Scientist: The target is a bacterial four helix bundle protein: MGEINRDIYERCVRFSEVAVAVLRKLKPDYIDRVLIVQLVRSATSVGANMMEASESVSKRDFVNRLSIALKEAKESRYWIKLLAVTHSEVESLLVESDEIVKILATIKRRYLLATQV

The starting design is a minibinder: SKEEAVREAKEILREVKRLLEAGSPNEDIVKALKEAVHIMRKAGGTPEEFAALLQDVFIEEDQ

The predicted pose of the binder on its target:
Amino acid sequence: MGEINRDIYERCVRFSEVAVAVLRKLKPDYIDRVLIVQLVRSATSVGANMMEASESVSKRDFVNRLSIALKEAKESRYWIKLLAVTHSEVESLLVESDEIVKILATIKRRYLLATQV
Amino acid sequence: SKEEAVREAKEILREVKRLLEAGSPNEDIVKALKEAVHIMRKAGGTPEEFAALLQDVFIEEDQ
Repeated sequence: MGEINRDIYERCVRFSEVAVAVLRKLKPDYIDRVLIVQLVRSATSVGANMMEASESVSKRDFVNRLSIALKEAKESRYWIKLLAVTHSEVESLLVESDEIVKILATIKRRYLLATQV
Repeated sequence: SKEEAVREAKEILREVKRLLEAGSPNEDIVKALKEAVHIMRKAGGTPEEFAALLQDVFIEEDQ
């Protein structure tokens, strides 16, 4: 279980950190503020759950944490898409969220296949 | 009524979702979002209630 490239754990944590930093710089209107609150929660959850996954004690525990991180990454992607409509500043964050979703989905699928008989 | 506003705002948010997925012009998306916000605010909806509608449409309805 410790054979996952350490880069993805650090990348998910960095995604959470960059998301918070970018969002703190925005000058939001009403709808932006609603979206920002949602995005801060989901983006920080990506990093937190991947940190927990790096400490997991079993494949089942790892897949559970990875699944949560993936769900939160997909949610983050939606909120970023909405913010990007009026805030080009978040476009690089949108690209990164999409990459994280793809990577986590691939890892999850490989682990689920590896546990089949 | 507030219940009617919720139903209307959710339908508009479903349209926003369709527009996003279709790659529609940003101005169409902004217009629809502002309309949903206006409906909810006029009915006395809070930011937290609007966030719940966003969750329902964008997250929960896909599952």

Where do they meet?

Colleague: The binder's three helices rest on a largely hydrophobic, helical patch of the target. Target Y30, I31 and Q38 lie along one stretch, and E75, Y78, W79, K81, L82 and V85 along another. All the structures and binding effects here are computed, not measured, and may be mistaken.

Scientist: We compare each substitution with the best design so far, the template. Does A51F weaken or strengthen the predicted grip?

Colleague: Weakens it, by a lot. Binder A51, in helix 3, sits against target Q38. With phenylalanine there, no reliable bound arrangement emerges. The likely reason is that a spot suited to a methyl group cannot hold an aromatic ring.

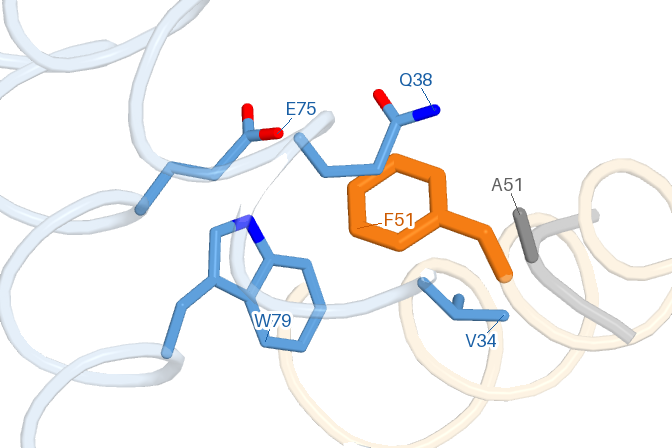
Close-up of A51F near target V34, Q38, E75 and W79, with the old side chain gray, the new one orange and target residues blue. Each close-up shows one of several predicted models, with close polar atoms joined by dashes; the text follows the consensus of the predictions, so the two can differ.

Scientist: Is the binder improved by L54V?

Colleague: It appears not; predicted binding worsens sharply. Binder L54, also in helix 3, leans on target W79, and the valine variant has no trustworthy placement on the target. Valine is shorter and less comfortable in a helix, and either could matter.

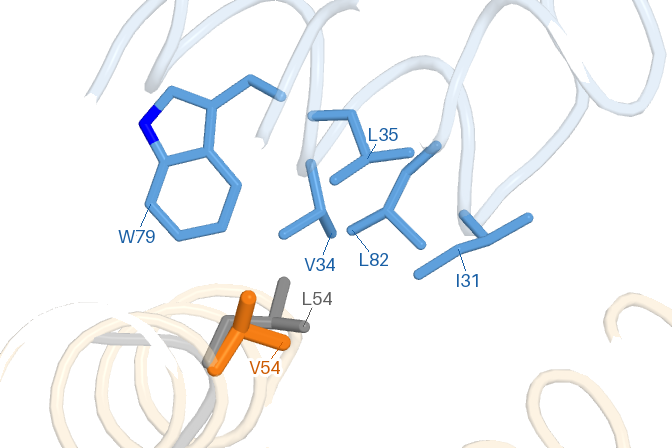
Close-up of L54V, laid onto the earlier design's pose, with target I31, V34, L35, W79 and L82.

Scientist: Does V37A push the predicted affinity up or down?

Colleague: Up, a long way. In binder helix 2, alanine keeps valine's contacts with target Y30 and I31, while binder F50 now meets target V34. I infer that valine is slightly too bulky and that alanine lets the surfaces settle together. V37A enters the template.

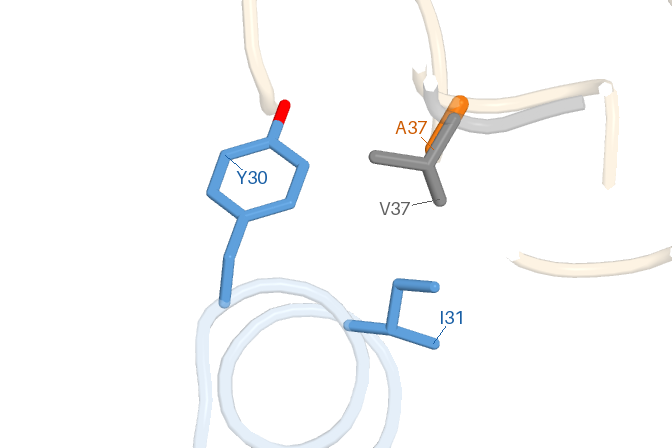
Close-up of V37A with target Y30 and I31.

Scientist: What is the expected outcome of S24A?

Colleague: Probably unchanged binding. Binder position 24 lies in a loop and makes no lasting contact with the target as serine or alanine, so the lost hydroxyl seems to matter little. The template keeps serine.

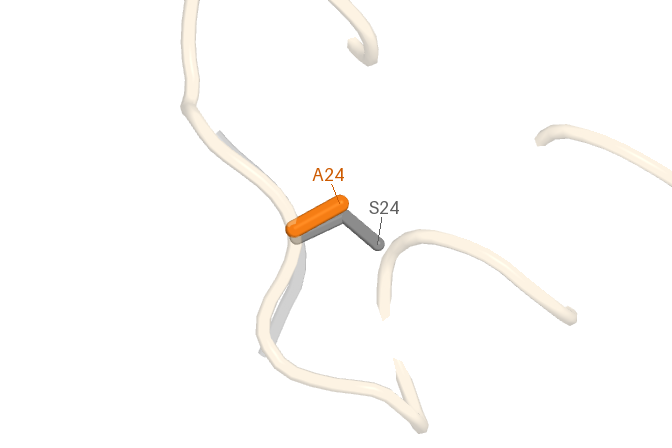
Close-up of S24A, with no target residue near enough to be drawn.

Scientist: Does F50M loosen or tighten the modelled grip?

Colleague: Tightens it. In the template, F50 of binder helix 3 touches target V34, whereas methionine reaches both I31 and V34. Binder L54 also gains target L35, and binder V30 gains target V85 and T86. A flexible hydrophobic chain may follow this aliphatic surface better than a rigid ring. F50M is carried forward alongside V37A.

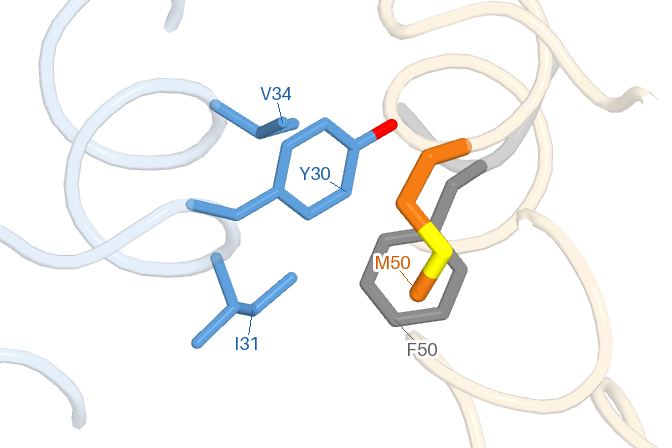
Close-up of F50M with target Y30, I31 and V34.

Scientist: Does A37G make a better binder in this round?

Colleague: It appears not; predicted binding declines. Alanine nestles against target Y30 and I31, but glycine only grazes them. Binder L54 picks up target V34, yet binder P47 leaves target Y30, and binder N26 loses its hydrogen bond to the backbone of target V85. Position 37 seems to need a methyl group: valine offers too much and glycine too little. Alanine stays.

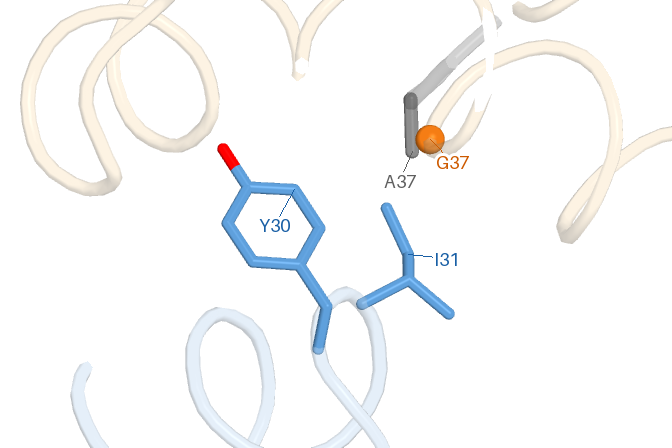
Close-up of A37G with target Y30 and I31.

Scientist: Which way does Q55R move the computed affinity?

Colleague: Neither direction, it seems. Binder Q55, in helix 3, hydrogen-bonds to target Q38 and E75. Arginine instead forms a salt bridge with E75 and lies against W79, but it also brings its positive charge close to the target's R41. The gains and costs plausibly cancel, and the template keeps glutamine.

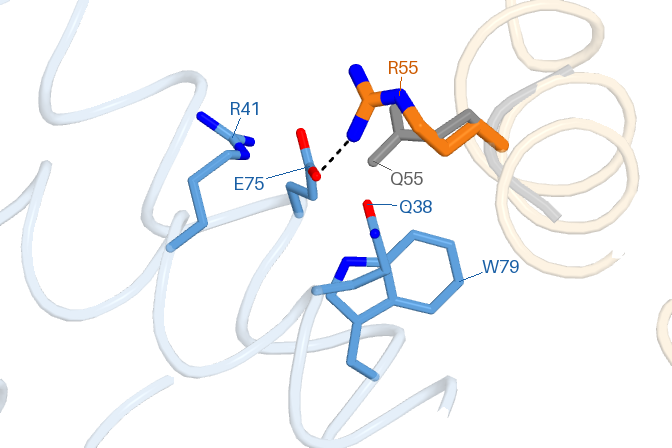
Close-up of Q55R with target Q38, R41, E75 and W79.

Scientist: What should we expect from G45W?

Colleague: Probably much weaker binding. Binder G45 sits in the loop before helix 3 and only brushes target Y30, as does tryptophan. Around it, binder A37 and P47 lose Y30, and binder V30 loses target V85. Binder M50, L54 and Q55 gain contacts with target Y30, V34 and W79 respectively, apparently without making up for that. The turn may depend on backbone angles that glycine adopts easily, so glycine remains.

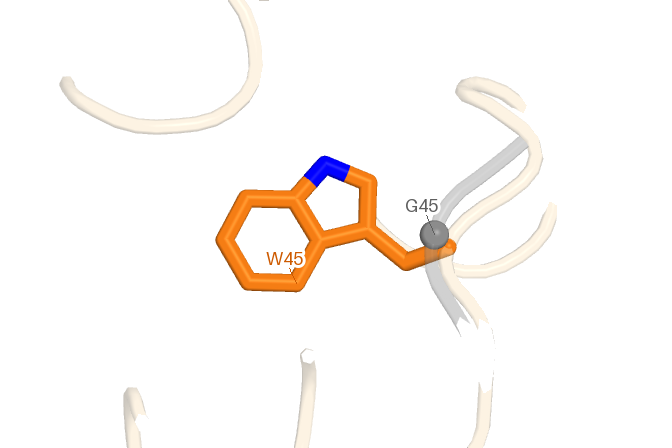
Close-up of G45W, with no target residue near enough to be drawn.

Scientist: Is the predicted hold stronger or weaker with I29L?

Colleague: Weaker. Binder position 29, in helix 2, rests on target V85 with either side chain, so the contacts do not explain the drop. The two residues are the same size but branch differently, which might alter the fit. Isoleucine stays.

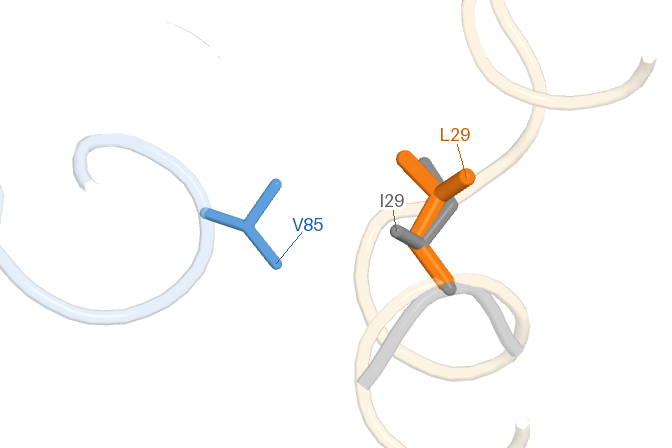
Close-up of I29L with target V85.

Scientist: Is the binder improved by V30G?

Colleague: It appears so, in the prediction. Binder V30, in helix 2, presses on target V85 and T86, while glycine hardly reaches V85. Binder N26 also loses its hydrogen bond to the V85 backbone. Those losses do not account for a gain, and glycine usually destabilizes a helix. Relief of crowding is possible, but only a guess. V30G joins V37A/F50M in the template.

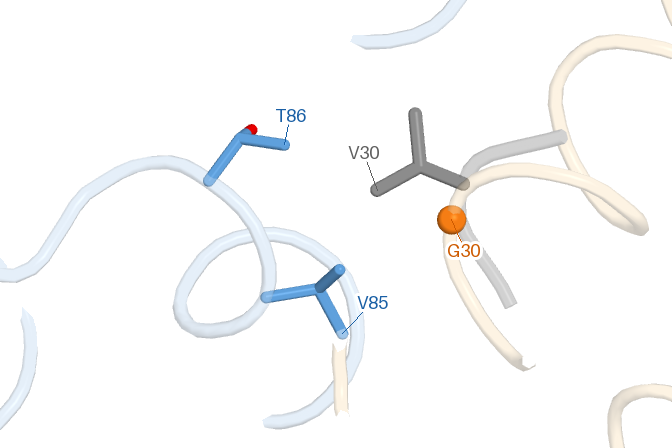
Close-up of V30G with target V85 and T86.

Scientist: Does K31R send the modelled affinity up or down?

Colleague: Neither, it seems. Binder K31 is in helix 2 but has no persistent partner on the target, and arginine finds none either. Keeping the same charge at an uninvolved position would be expected to do little. The template retains lysine.

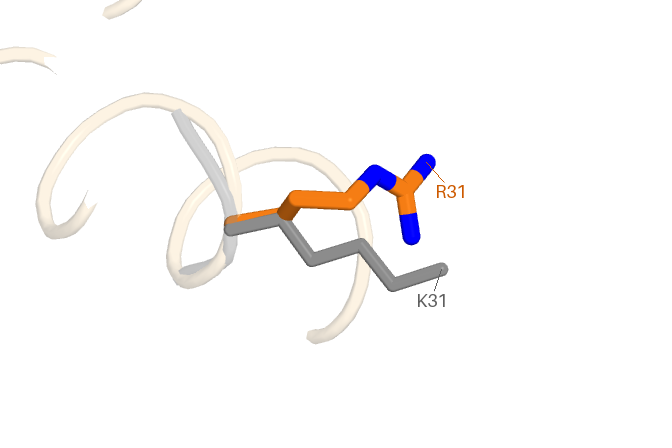
Close-up of K31R, with no target residue near enough to be drawn.

Scientist: What is the expected binding outcome of L54Y?

Colleague: Probably greatly diminished binding. Binder L54 now sits against target L35 and W79. Tyrosine keeps both and adds V34, and binder K34 reaches target I31. However, binder E21 loses its hydrogen bond to target Y78, binder P47 loses target Y30, and binder M50 loses target I31. The large ring, with its polar tip, may wedge into the hydrophobic center and unseat the contacts on either side. Leucine stays.

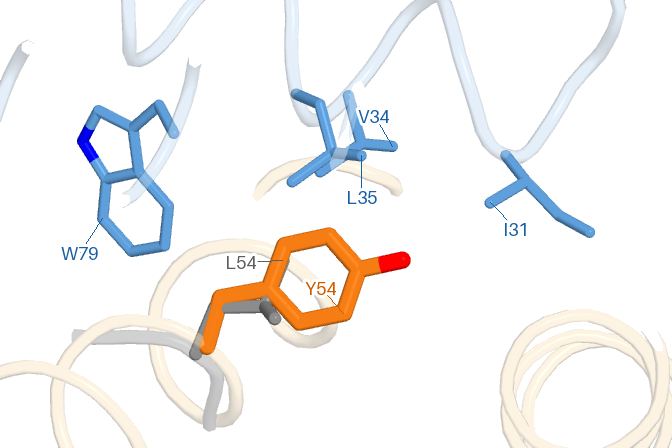
Close-up of L54Y with target I31, V34, L35 and W79.

Scientist: Does L20I weaken or strengthen the computed grip?

Colleague: Neither, the grip is essentially unchanged. In binder helix 1, both side chains lie against target Y78, K81 and L82. Binder K17 gains contact with Y78 and binder N26 hydrogen-bonds to K81, while binder D62 gives up its hydrogen bond to Y78. Either hydrophobic shape seems to serve, and the template keeps leucine.

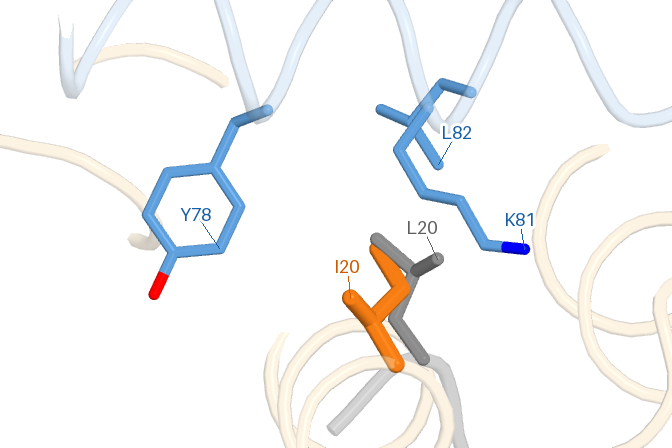
Close-up of L20I with target Y78, K81 and L82.

Scientist: Does L54V help now that the template carries V30G/V37A/F50M?

Colleague: It appears not; predicted binding again falls steeply. This time there is a pose to inspect, in which valine keeps target W79 but loses L35. Binder A51 and Q55 both lose their hold on target Q38, and binder D62 loses its hydrogen bond to target Y78. At target Y30, binder T46 adds a backbone hydrogen bond and M50 adds a contact, suggesting the binder shifts. Valine looks too short here and tyrosine too large, so leucine remains.

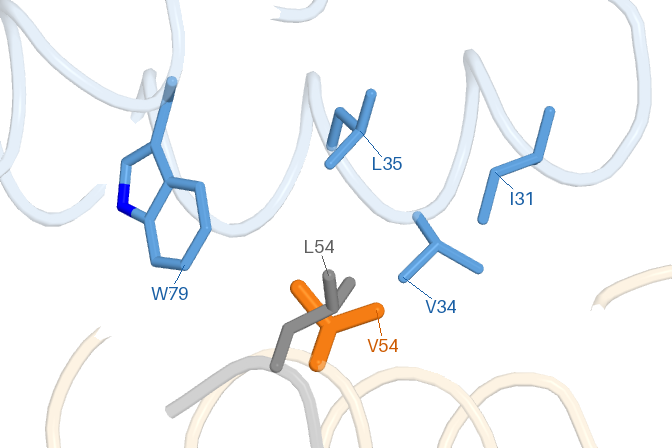
Close-up of L54V with target I31, V34, L35 and W79.

Scientist: Does A51H raise or lower the predicted affinity?

Colleague: Lowers it, substantially. Histidine keeps binder A51's contact with target Q38 and adds V34, but touching more does not mean fitting better. Since phenylalanine also fares badly, I suspect a ring at this position holds helix 3 away from its preferred seat. The template keeps alanine.

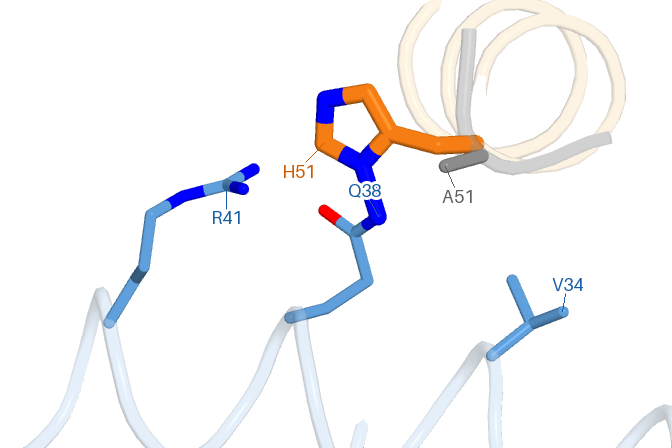
Close-up of A51H with target V34, Q38 and R41.

Scientist: What outcome is expected for L33A?

Colleague: Probably diminished binding. Binder L33, in helix 2, spans target I31 and L82, linking the two stretches of the site. Alanine scarcely reaches I31 and loses L82, likely leaving a gap in the hydrophobic interface. Leucine stays.

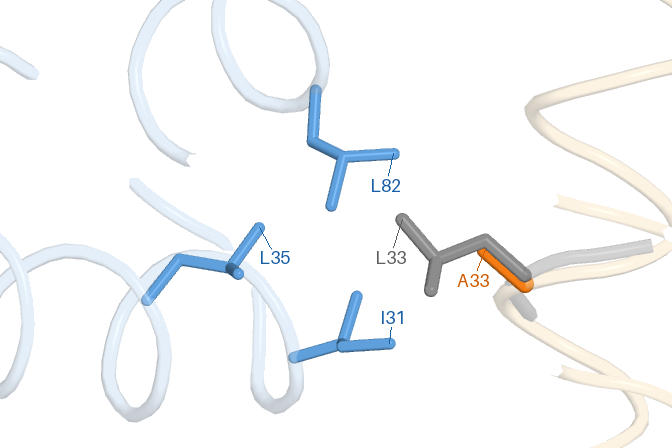
Close-up of L33A with target I31, L35 and L82.

Scientist: Which design comes out best overall?

Colleague: The one carrying V30G/V37A/F50M. It is predicted to bind far better than the starting design, and its interface is modelled with confidence. Its sequence is: SKEEAVREAKEILREVKRLLEAGSPNEDIGKALKEAAHIMRKAGGTPEEMAALLQDVFIEEDQ

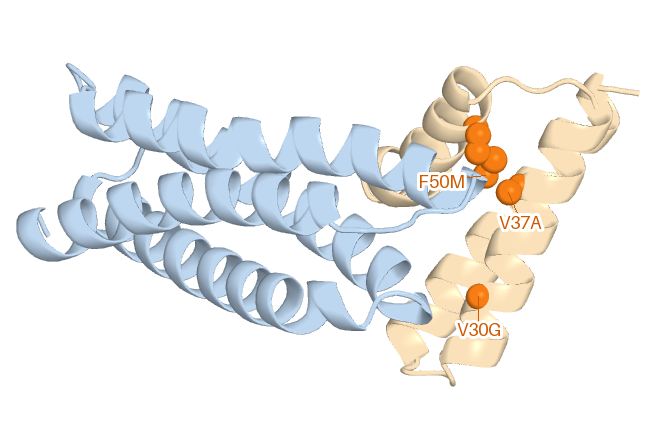
The whole final complex, with the target pale blue, the binder pale orange and the side chains that differ from the start as orange spheres.

Scientist: So what does this target want from a binder?

Colleague: The predictions favor a hydrophobic face with closely matched side chain sizes. That means leucine at binder 54 against target L35 and W79, leucine at 33 across target I31 and L82, and flexible methionine at 50 over target I31 and V34. Alanine is preferred at binder 37, facing target Y30 and I31, and at 51, facing target Q38. Near target V85, isoleucine at binder 29 and glycine at 30 do best, for reasons that remain unclear.

Binder 20 accepts leucine or isoleucine against target Y78, K81 and L82, and binder 55 accepts glutamine or arginine beside target E75. Other contacts are present but untested by substitution. Binder F58 covers target Y78, W79 and L82, and I59 meets target E75 and W79. Binder R41 and P47 rest on target Y30, N26 rests on target V85, and E21 and D62 hydrogen-bond to target Y78.

On the binder, the predictions argue against rings at 51, tyrosine or valine at 54, tryptophan in place of the loop glycine at 45, and trimming 33 to alanine or 37 to glycine. They favor a snug fit over extra bulk, even when that bulk touches more of the target.